User: I'd like to understand a surface of strands and loops that mixes greasy and aromatic side chains with a cluster of acidic ones. It belongs to the target, a Tat (twin-arginine translocation) pathway signal sequence protein from Haloferacaceae, and a nanobody covers it. Here are the starting sequences, each numbered sequentially along its own chain.

Target: MSSIYSRRNVLRVCGAGLCLGITGLGGCSEVLSSRELGHFVEVFNLMKSTETFVVEVTNRDGERLYRREFRLSGDKGEEGTEAFSGVPARITVTSDRYGTIRRKWPETDCGSNSAGGADLYLTAKGVQVQPDCSTQYLE
Starting nanobody: QVQLQESGGGLVEAGGSLRLSCLGSGLSISYLEMGWFRQAPGKEREFVASIGRSGGSTNYADSVKGRFTISRDNAKNTVYLQMSSLKPEDTAVYYCAGLAGDEILVWGQGTQVTVSS

In silico complex, binder last:
Amino acid sequence: MSSIYSRRNVLRVCGAGLCLGITGLGGCSEVLSSRELGHFVEVFNLMKSTETFVVEVTNRDGERLYRREFRLSGDKGEEGTEAFSGVPARITVTSDRYGTIRRKWPETDCGSNSAGGADLYLTAKGVQVQPDCSTQYLE
Amino acid sequence: QVQLQESGGGLVEAGGSLRLSCLGSGLSISYLEMGWFRQAPGKEREFVASIGRSGGSTNYADSVKGRFTISRDNAKNTVYLQMSSLKPEDTAVYYCAGLAGDEILVWGQGTQVTVSS
């Protein structure tokens, strides 16, 4: 667990005559712009062949939170995919190779600096999933 | 296909330190969780430490907590195991492994660590 960072806005603005409130230049340097954290997927094709597949993420009620088609050559991955909101519960991977495979969203405590994502691996044994506590923001 | 090569093993006195390295080739190890395992003579291979893709999430076997530190440098495609306060019972062949979820995708060839009393 490496979530020692905080997404909370820390607004300290200091300056001449206004250190107890909003102040001018040269004041507190802890003003941080907070962006909304998002869930994400990263995908890795560990097969030798090019694979085309669709990844869909749904919540507990079956509502779609994310869907994208990927085409990856062997030993390639795609990181930094578009982040999404909601409470993910299930991952569905659809391809000619595997048909339809369903996995639970990998729940883990990523702390305050990540909403949490999933790494998806296409292997000869099927689809493997692991949690990913990298930081991604909603656009 | 990914290949892993360990280095840095050797003979060291009890209480000493060693740093093991694991160099990846063929695939960026930044795609994988990485781990160190060890196998003493006559025993089964056992987990030592693991580290998440970005380096932030680490796990250790109870027998090495506080003495060993796993780290990674994705730019160099390398994983490290810093071993300190070594004991004779740490004597083993140490293996690097690349993991994709619960699957061990690849093993290194191993490096011998021998801790003399």

What holds them together at the outset?

Reply: All three binder loops take part. In CDR1, L27 rests against target L46 and D75, while Y31 lies against target F44, K76 and G77. The Y31 side chain also hydrogen-bonds to the backbone of G77, and its own backbone bonds to Y121. In CDR2, R53 forms salt bridges with target E42, E79, D119 and D132. In CDR3, A100 sits against Y121, the backbone of G101 bonds to Q130, E103 bonds to T123, and L105 meets L46. Both the structures and the verdicts that follow come from computation; no binding has been measured.

User: Take Y31->I first. The tyrosine touches target F44, K76 and G77, and bonds to G77 through its side chain. What does isoleucine do?

Reply: This mutation is predicted to be strongly deleterious, so the starting design remains the current lead. I31 still rests against F44 and keeps the backbone bond to Y121, but its contacts with K76 and G77 are gone. Binder R53 also loses its salt bridge with E79. A likely reason is that isoleucine has no polar group to replace the tyrosine's side-chain hydrogen bond.

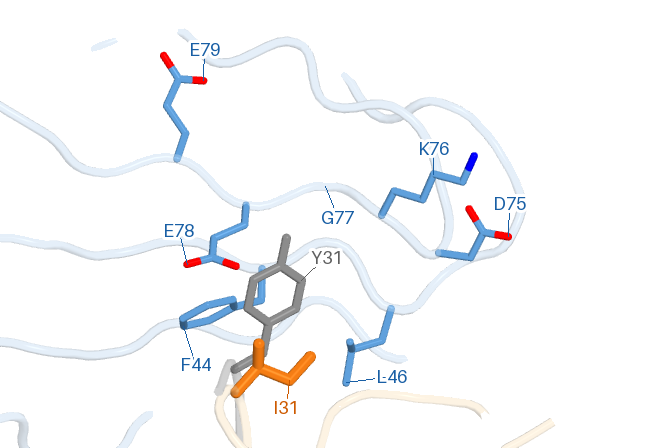
Y31->I in close-up, with the old side chain gray, the new one orange and target residues F44, L46, D75, K76, G77, E78 and E79 blue. Only one of the repeated predictions is pictured each time, with dashes for its possible hydrogen bonds; some don't hold up in repeat predictions, and the text doesn't count them.

User: Next door in CDR1 is L32, which makes only slight contact with target L46 and Y121. What about L32->K?

Reply: The calculation strongly disfavors it, and the current lead is unchanged. The model can't place this variant reliably on the target, so there are no new contacts to interpret. Lysine's charge probably sits poorly beside a leucine and a tyrosine.

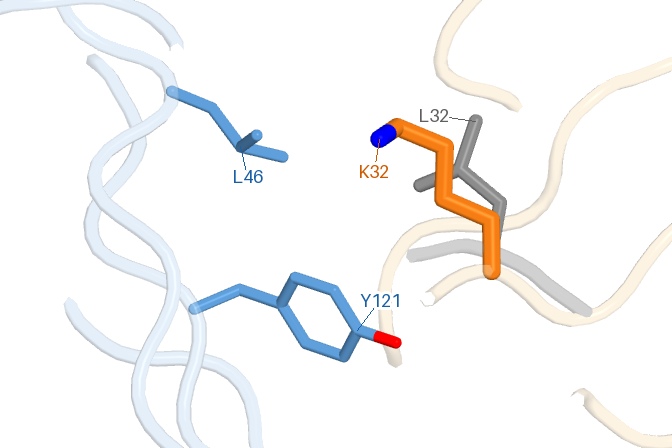
L32->K, with the variant laid onto the earlier design's pose near target L46 and Y121.

User: Now CDR3. G101 has no side chain, and its backbone hydrogen-bonds to target Q130. Could G101->Q add something?

Reply: It is predicted to weaken binding badly, and the glycine stays. No dependable placement comes out for Q101, so the backbone bond to Q130 can't be counted on. The added bulk may not fit here.

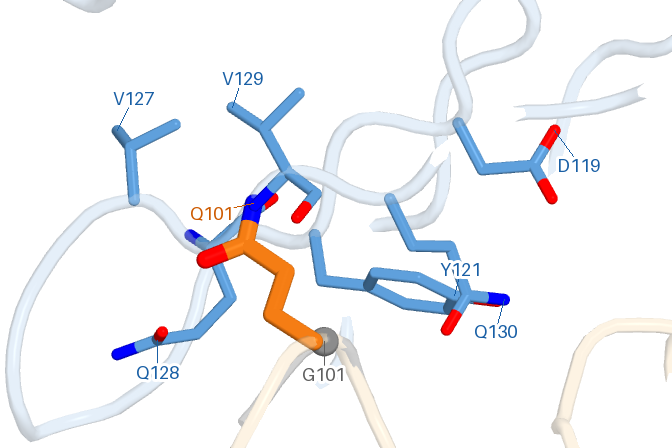
G101->Q, with the variant laid onto the earlier design's pose near target D119, Y121, V127, Q128, V129 and Q130.

User: Then a much smaller side chain at the same place, G101->S, with the same backbone bond to target Q130 at stake?

Reply: Serine is also predicted to impair binding severely, leaving the current lead as it was. Again the model finds no trustworthy pose. Since serine is small, the inference is that even a modest side chain is poorly tolerated at this position.

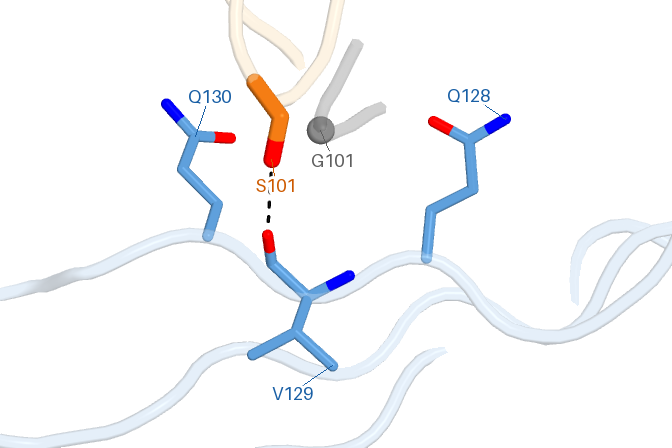
G101->S in close-up, with target Q128, V129 and Q130.

User: And G101->N, which is polar and between those two in size? The glycine it replaces still offers only its backbone to target Q130.

Reply: Strongly disfavored by the calculation, so G101 is kept once more. The asparagine variant has no reliable placement either. Its polar group evidently doesn't compensate, which fits the idea that the site prefers having no side chain at all.

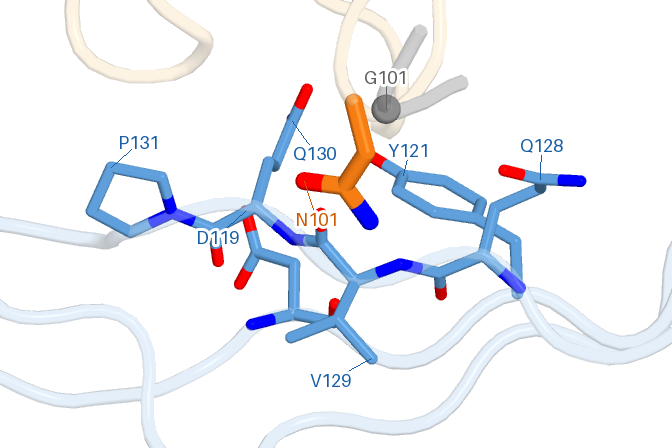
G101->N, with the variant laid onto the earlier design's pose near target D119, Y121, Q128, V129, Q130 and P131.

User: Further along CDR3, L105 rests against target L46. L105->I keeps the side chain greasy but changes its shape. Does that matter?

Reply: Yes: this variant is predicted to be beneficial, and with I105 it becomes the current lead. The new residue still lies against L46, the same contact as before. The listed contacts therefore don't explain the gain.

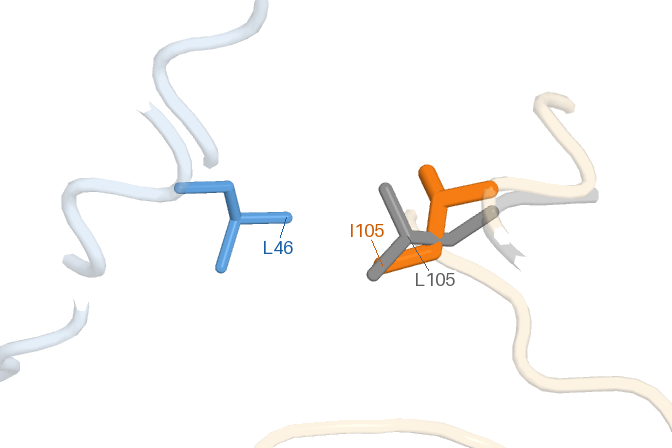
L105->I in close-up, beside target L46.

User: With I105 in place, consider R53 in CDR2. It makes salt bridges with target E42, E79, D119 and D132, and lies against F44 and D119. What happens with R53->Y?

Reply: Binding is predicted to weaken greatly, so R53 stays in the current lead. Y53 makes only faint contact with target T108, Q130 and P131, and the whole pose shifts. Binder Y31 moves away from F44 and K76 towards D132 and C133, L27 leaves D75, and L32 settles against Y121. The likely cause is the loss of a positive charge that had been facing several acidic residues.

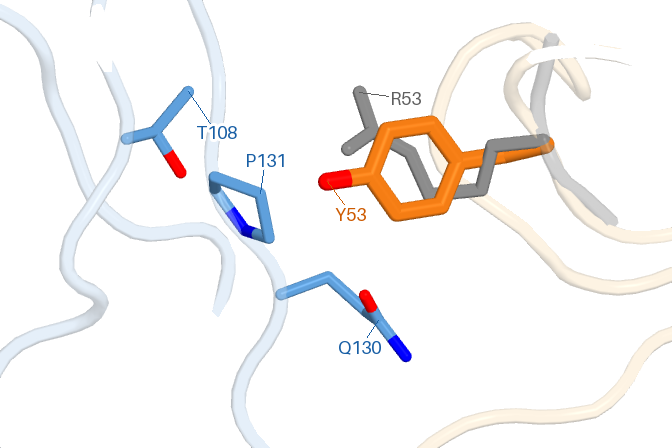
R53->Y, with the old binder laid onto the new pose near target T108, Q130 and P131.

User: L99, at the start of CDR3, only grazes target Q130. Would the larger, aromatic side chain of L99->F reach further?

Reply: It doesn't in the model. The mutation is predicted to be neutral, and the current lead keeps L99. F99 has no steady contact with the target, which is in line with a position that contributes little directly.

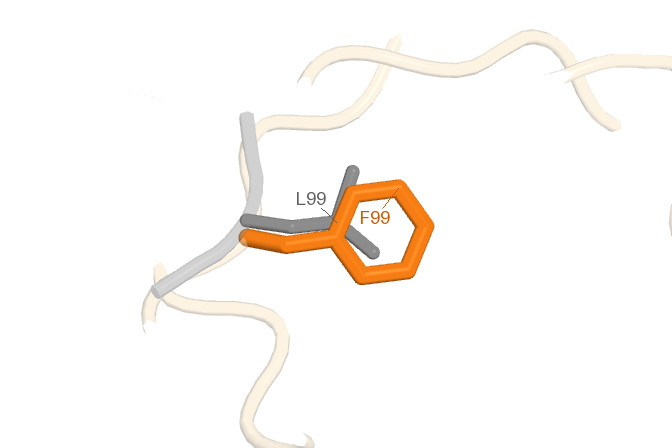
L99->F in close-up, with no target residue close enough to be drawn.

User: G52 in CDR2 has no steady target contact at all. Does G52->V put it to use?

Reply: It creates a contact, yet the variant is predicted to be deleterious, and G52 remains in the current lead. V52 now lies against target D132. That added contact doesn't explain the poorer result, so the cause stays open.

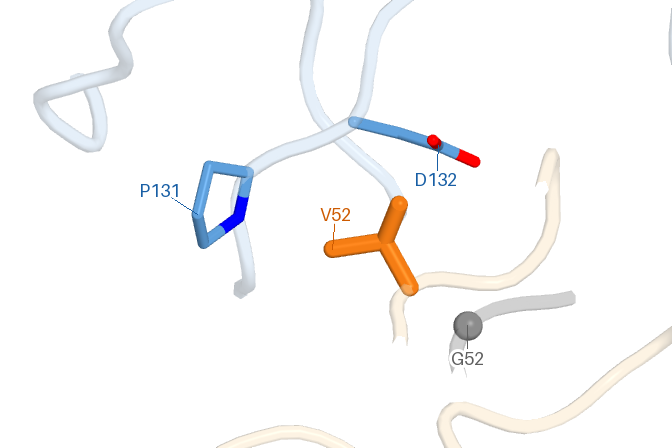
G52->V in close-up, with target P131 and D132.

User: Back to position 31, where the tyrosine contacts target F44, K76 and G77 and its side chain bonds to the backbone of G77. What if it becomes charged, as Y31->R?

Reply: On the current lead, this is strongly disfavored, and Y31 is retained. R31 still touches F44 and keeps the backbone bond to Y121, but loses the contacts with K76 and G77, and the pose shifts. Those losses are a plausible reason, as the arginine forms no salt bridge here to offset them.

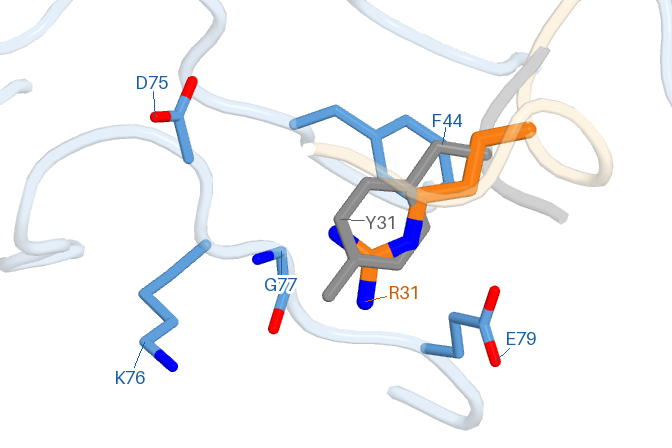
Y31->R in close-up on the design carrying I105, with target F44, D75, K76, G77 and E79.

User: Now three mutations together: L32->F, E33->S and G52->V. In the current lead, L32 makes slight contact with target L46 and Y121, E33 only brushes Q130, and G52 has no steady contact.

Reply: The combination is predicted to improve binding, and all three mutations enter the current lead. F32 lies firmly against L46 and Y121, S33 hydrogen-bonds to Q130, and V52 rests against P131 and D132. Binder S54, itself unchanged, gains hydrogen bonds to D132 and to the backbone of C133. In exchange, Y31 loses its contact with K76 and its side-chain bond to G77. The new contacts outnumber the lost ones, but this variant alone can't say which mutation deserves the credit.

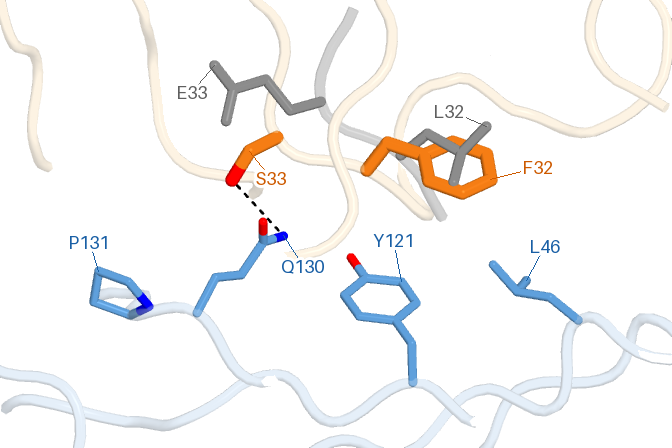
L32->F and E33->S in close-up, with target L46, Y121, Q130 and P131.

User: Can one of them be tested separately? S33->E restores the original glutamate, giving up the serine's hydrogen bond to target Q130.

Reply: That reversal is predicted to impair binding, so S33 stays. E33 makes only loose contact with Y121 and Q130, without the hydrogen bond. Losing that bond is a reasonable explanation, and the result supports serine as a useful part of the trio in this setting.

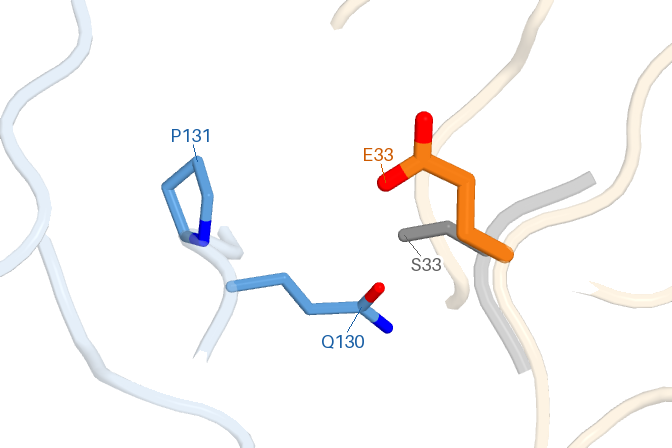
S33->E in close-up, with target Q130 and P131.

User: Does G101 tolerate a greasy side chain now that its surroundings have changed? G101->L would replace the glycine whose backbone bonds to target Q130.

Reply: No, the calculation disfavors it strongly, and the current lead still has G101. As with the polar replacements, the model gives no reliable pose. Changing polarity doesn't rescue the position, so the presence of any side chain is the likelier problem.

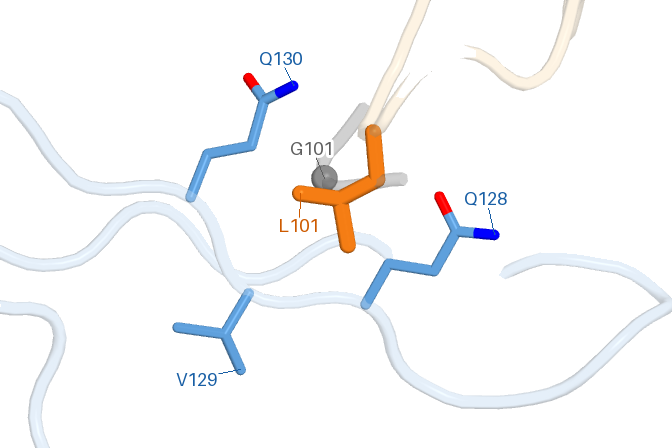
G101->L in close-up, with target Q128, V129 and Q130.

User: Y31->R can also be tried again in this new background. Here Y31 touches only target F44 and keeps its backbone bond to Y121.

Reply: This time the mutation is predicted to strengthen binding, and R31 joins the current lead. It lies against F44 and K76, its side chain bonds to the backbone of D75 and K76, and it forms a salt bridge with E78. The backbone bond to Y121 survives. R53 loses its salt bridge with E79, and E103 its contact with K125. Pairing a positive charge with acidic E78 probably helps, a pairing absent when the same mutation was made in the earlier background.

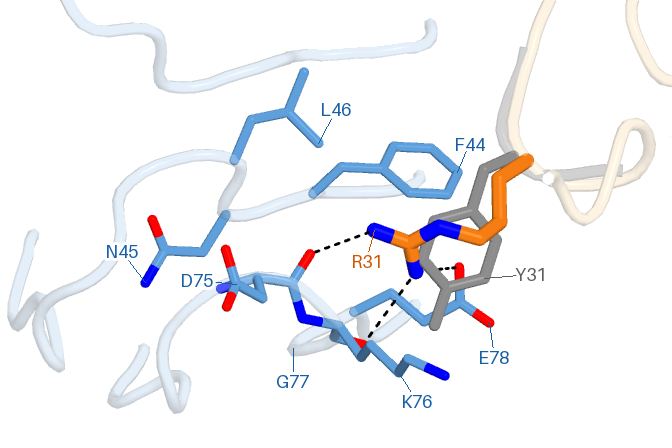
Y31->R in close-up on the design carrying F32, S33 and V52, with target F44, N45, L46, D75, K76, G77 and E78.

User: F32 now rests against target L46 and Y121. Does adding a hydroxyl group with F32->Y change anything?

Reply: The change is predicted to be neutral, and F32 is kept. Y32 touches the same two target residues. Both side chains are aromatic and similar in size, which probably explains why they are interchangeable here.

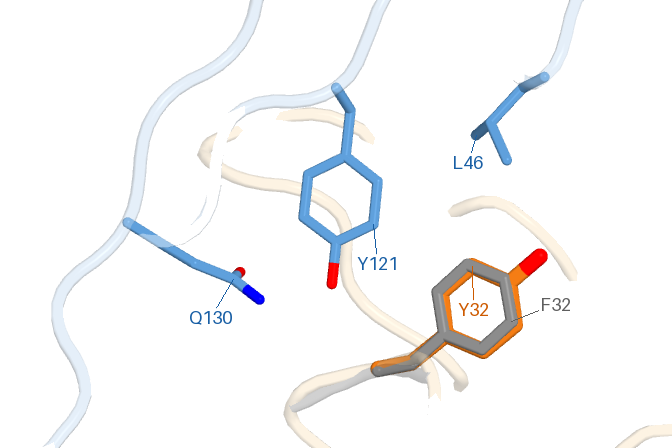
F32->Y in close-up, with target L46, Y121 and Q130.

User: Which design comes out ahead overall, then?

Reply: The one carrying R31, F32, S33, V52 and I105. It is predicted to bind far better than the starting design, with a confident modelled interface, though whether it really binds is unknown.

Final nanobody: QVQLQESGGGLVEAGGSLRLSCLGSGLSISRFSMGWFRQAPGKEREFVASIVRSGGSTNYADSVKGRFTISRDNAKNTVYLQMSSLKPEDTAVYYCAGLAGDEIIVWGQGTQVTVSS

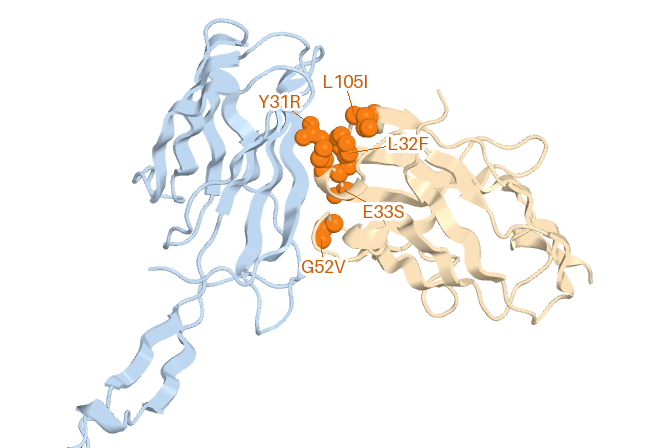
The whole final complex, with the target pale blue, the binder pale orange and the side chains that differ from the start as orange spheres.

User: What does this target want from a binder?

Reply: The predictions favor a positive charge at binder position 53, where R53 finally pairs with target D119 and D132; tyrosine there loses that. They also favor G101, whose backbone bonds to Q130, and every side chain tried in its place is strongly disfavored.

Position 32 suits an aromatic residue against L46 and Y121. Phenylalanine and tyrosine score alike, while lysine is best avoided. The benefit of phenylalanine over the original leucine was never isolated. At position 33, a small polar serine that bonds to Q130 is favored over glutamate.

Position 31 depends on its surroundings. Arginine is favored where it reaches E78, but was disfavored in the earlier background, and isoleucine did poorly in place of the original tyrosine. Position 52 is less settled: valine was disfavored alone, then carried forward within a favored combination. At position 105, isoleucine is favored over leucine for reasons the contacts don't show, and position 99 seems to matter little.

In short, the predictions favor arginines facing the acidic residues, an aromatic side chain against L46 and Y121, a small polar group near Q130, and a bare glycine at 101. They advise against giving up the charge at 53 or adding any side chain at 101.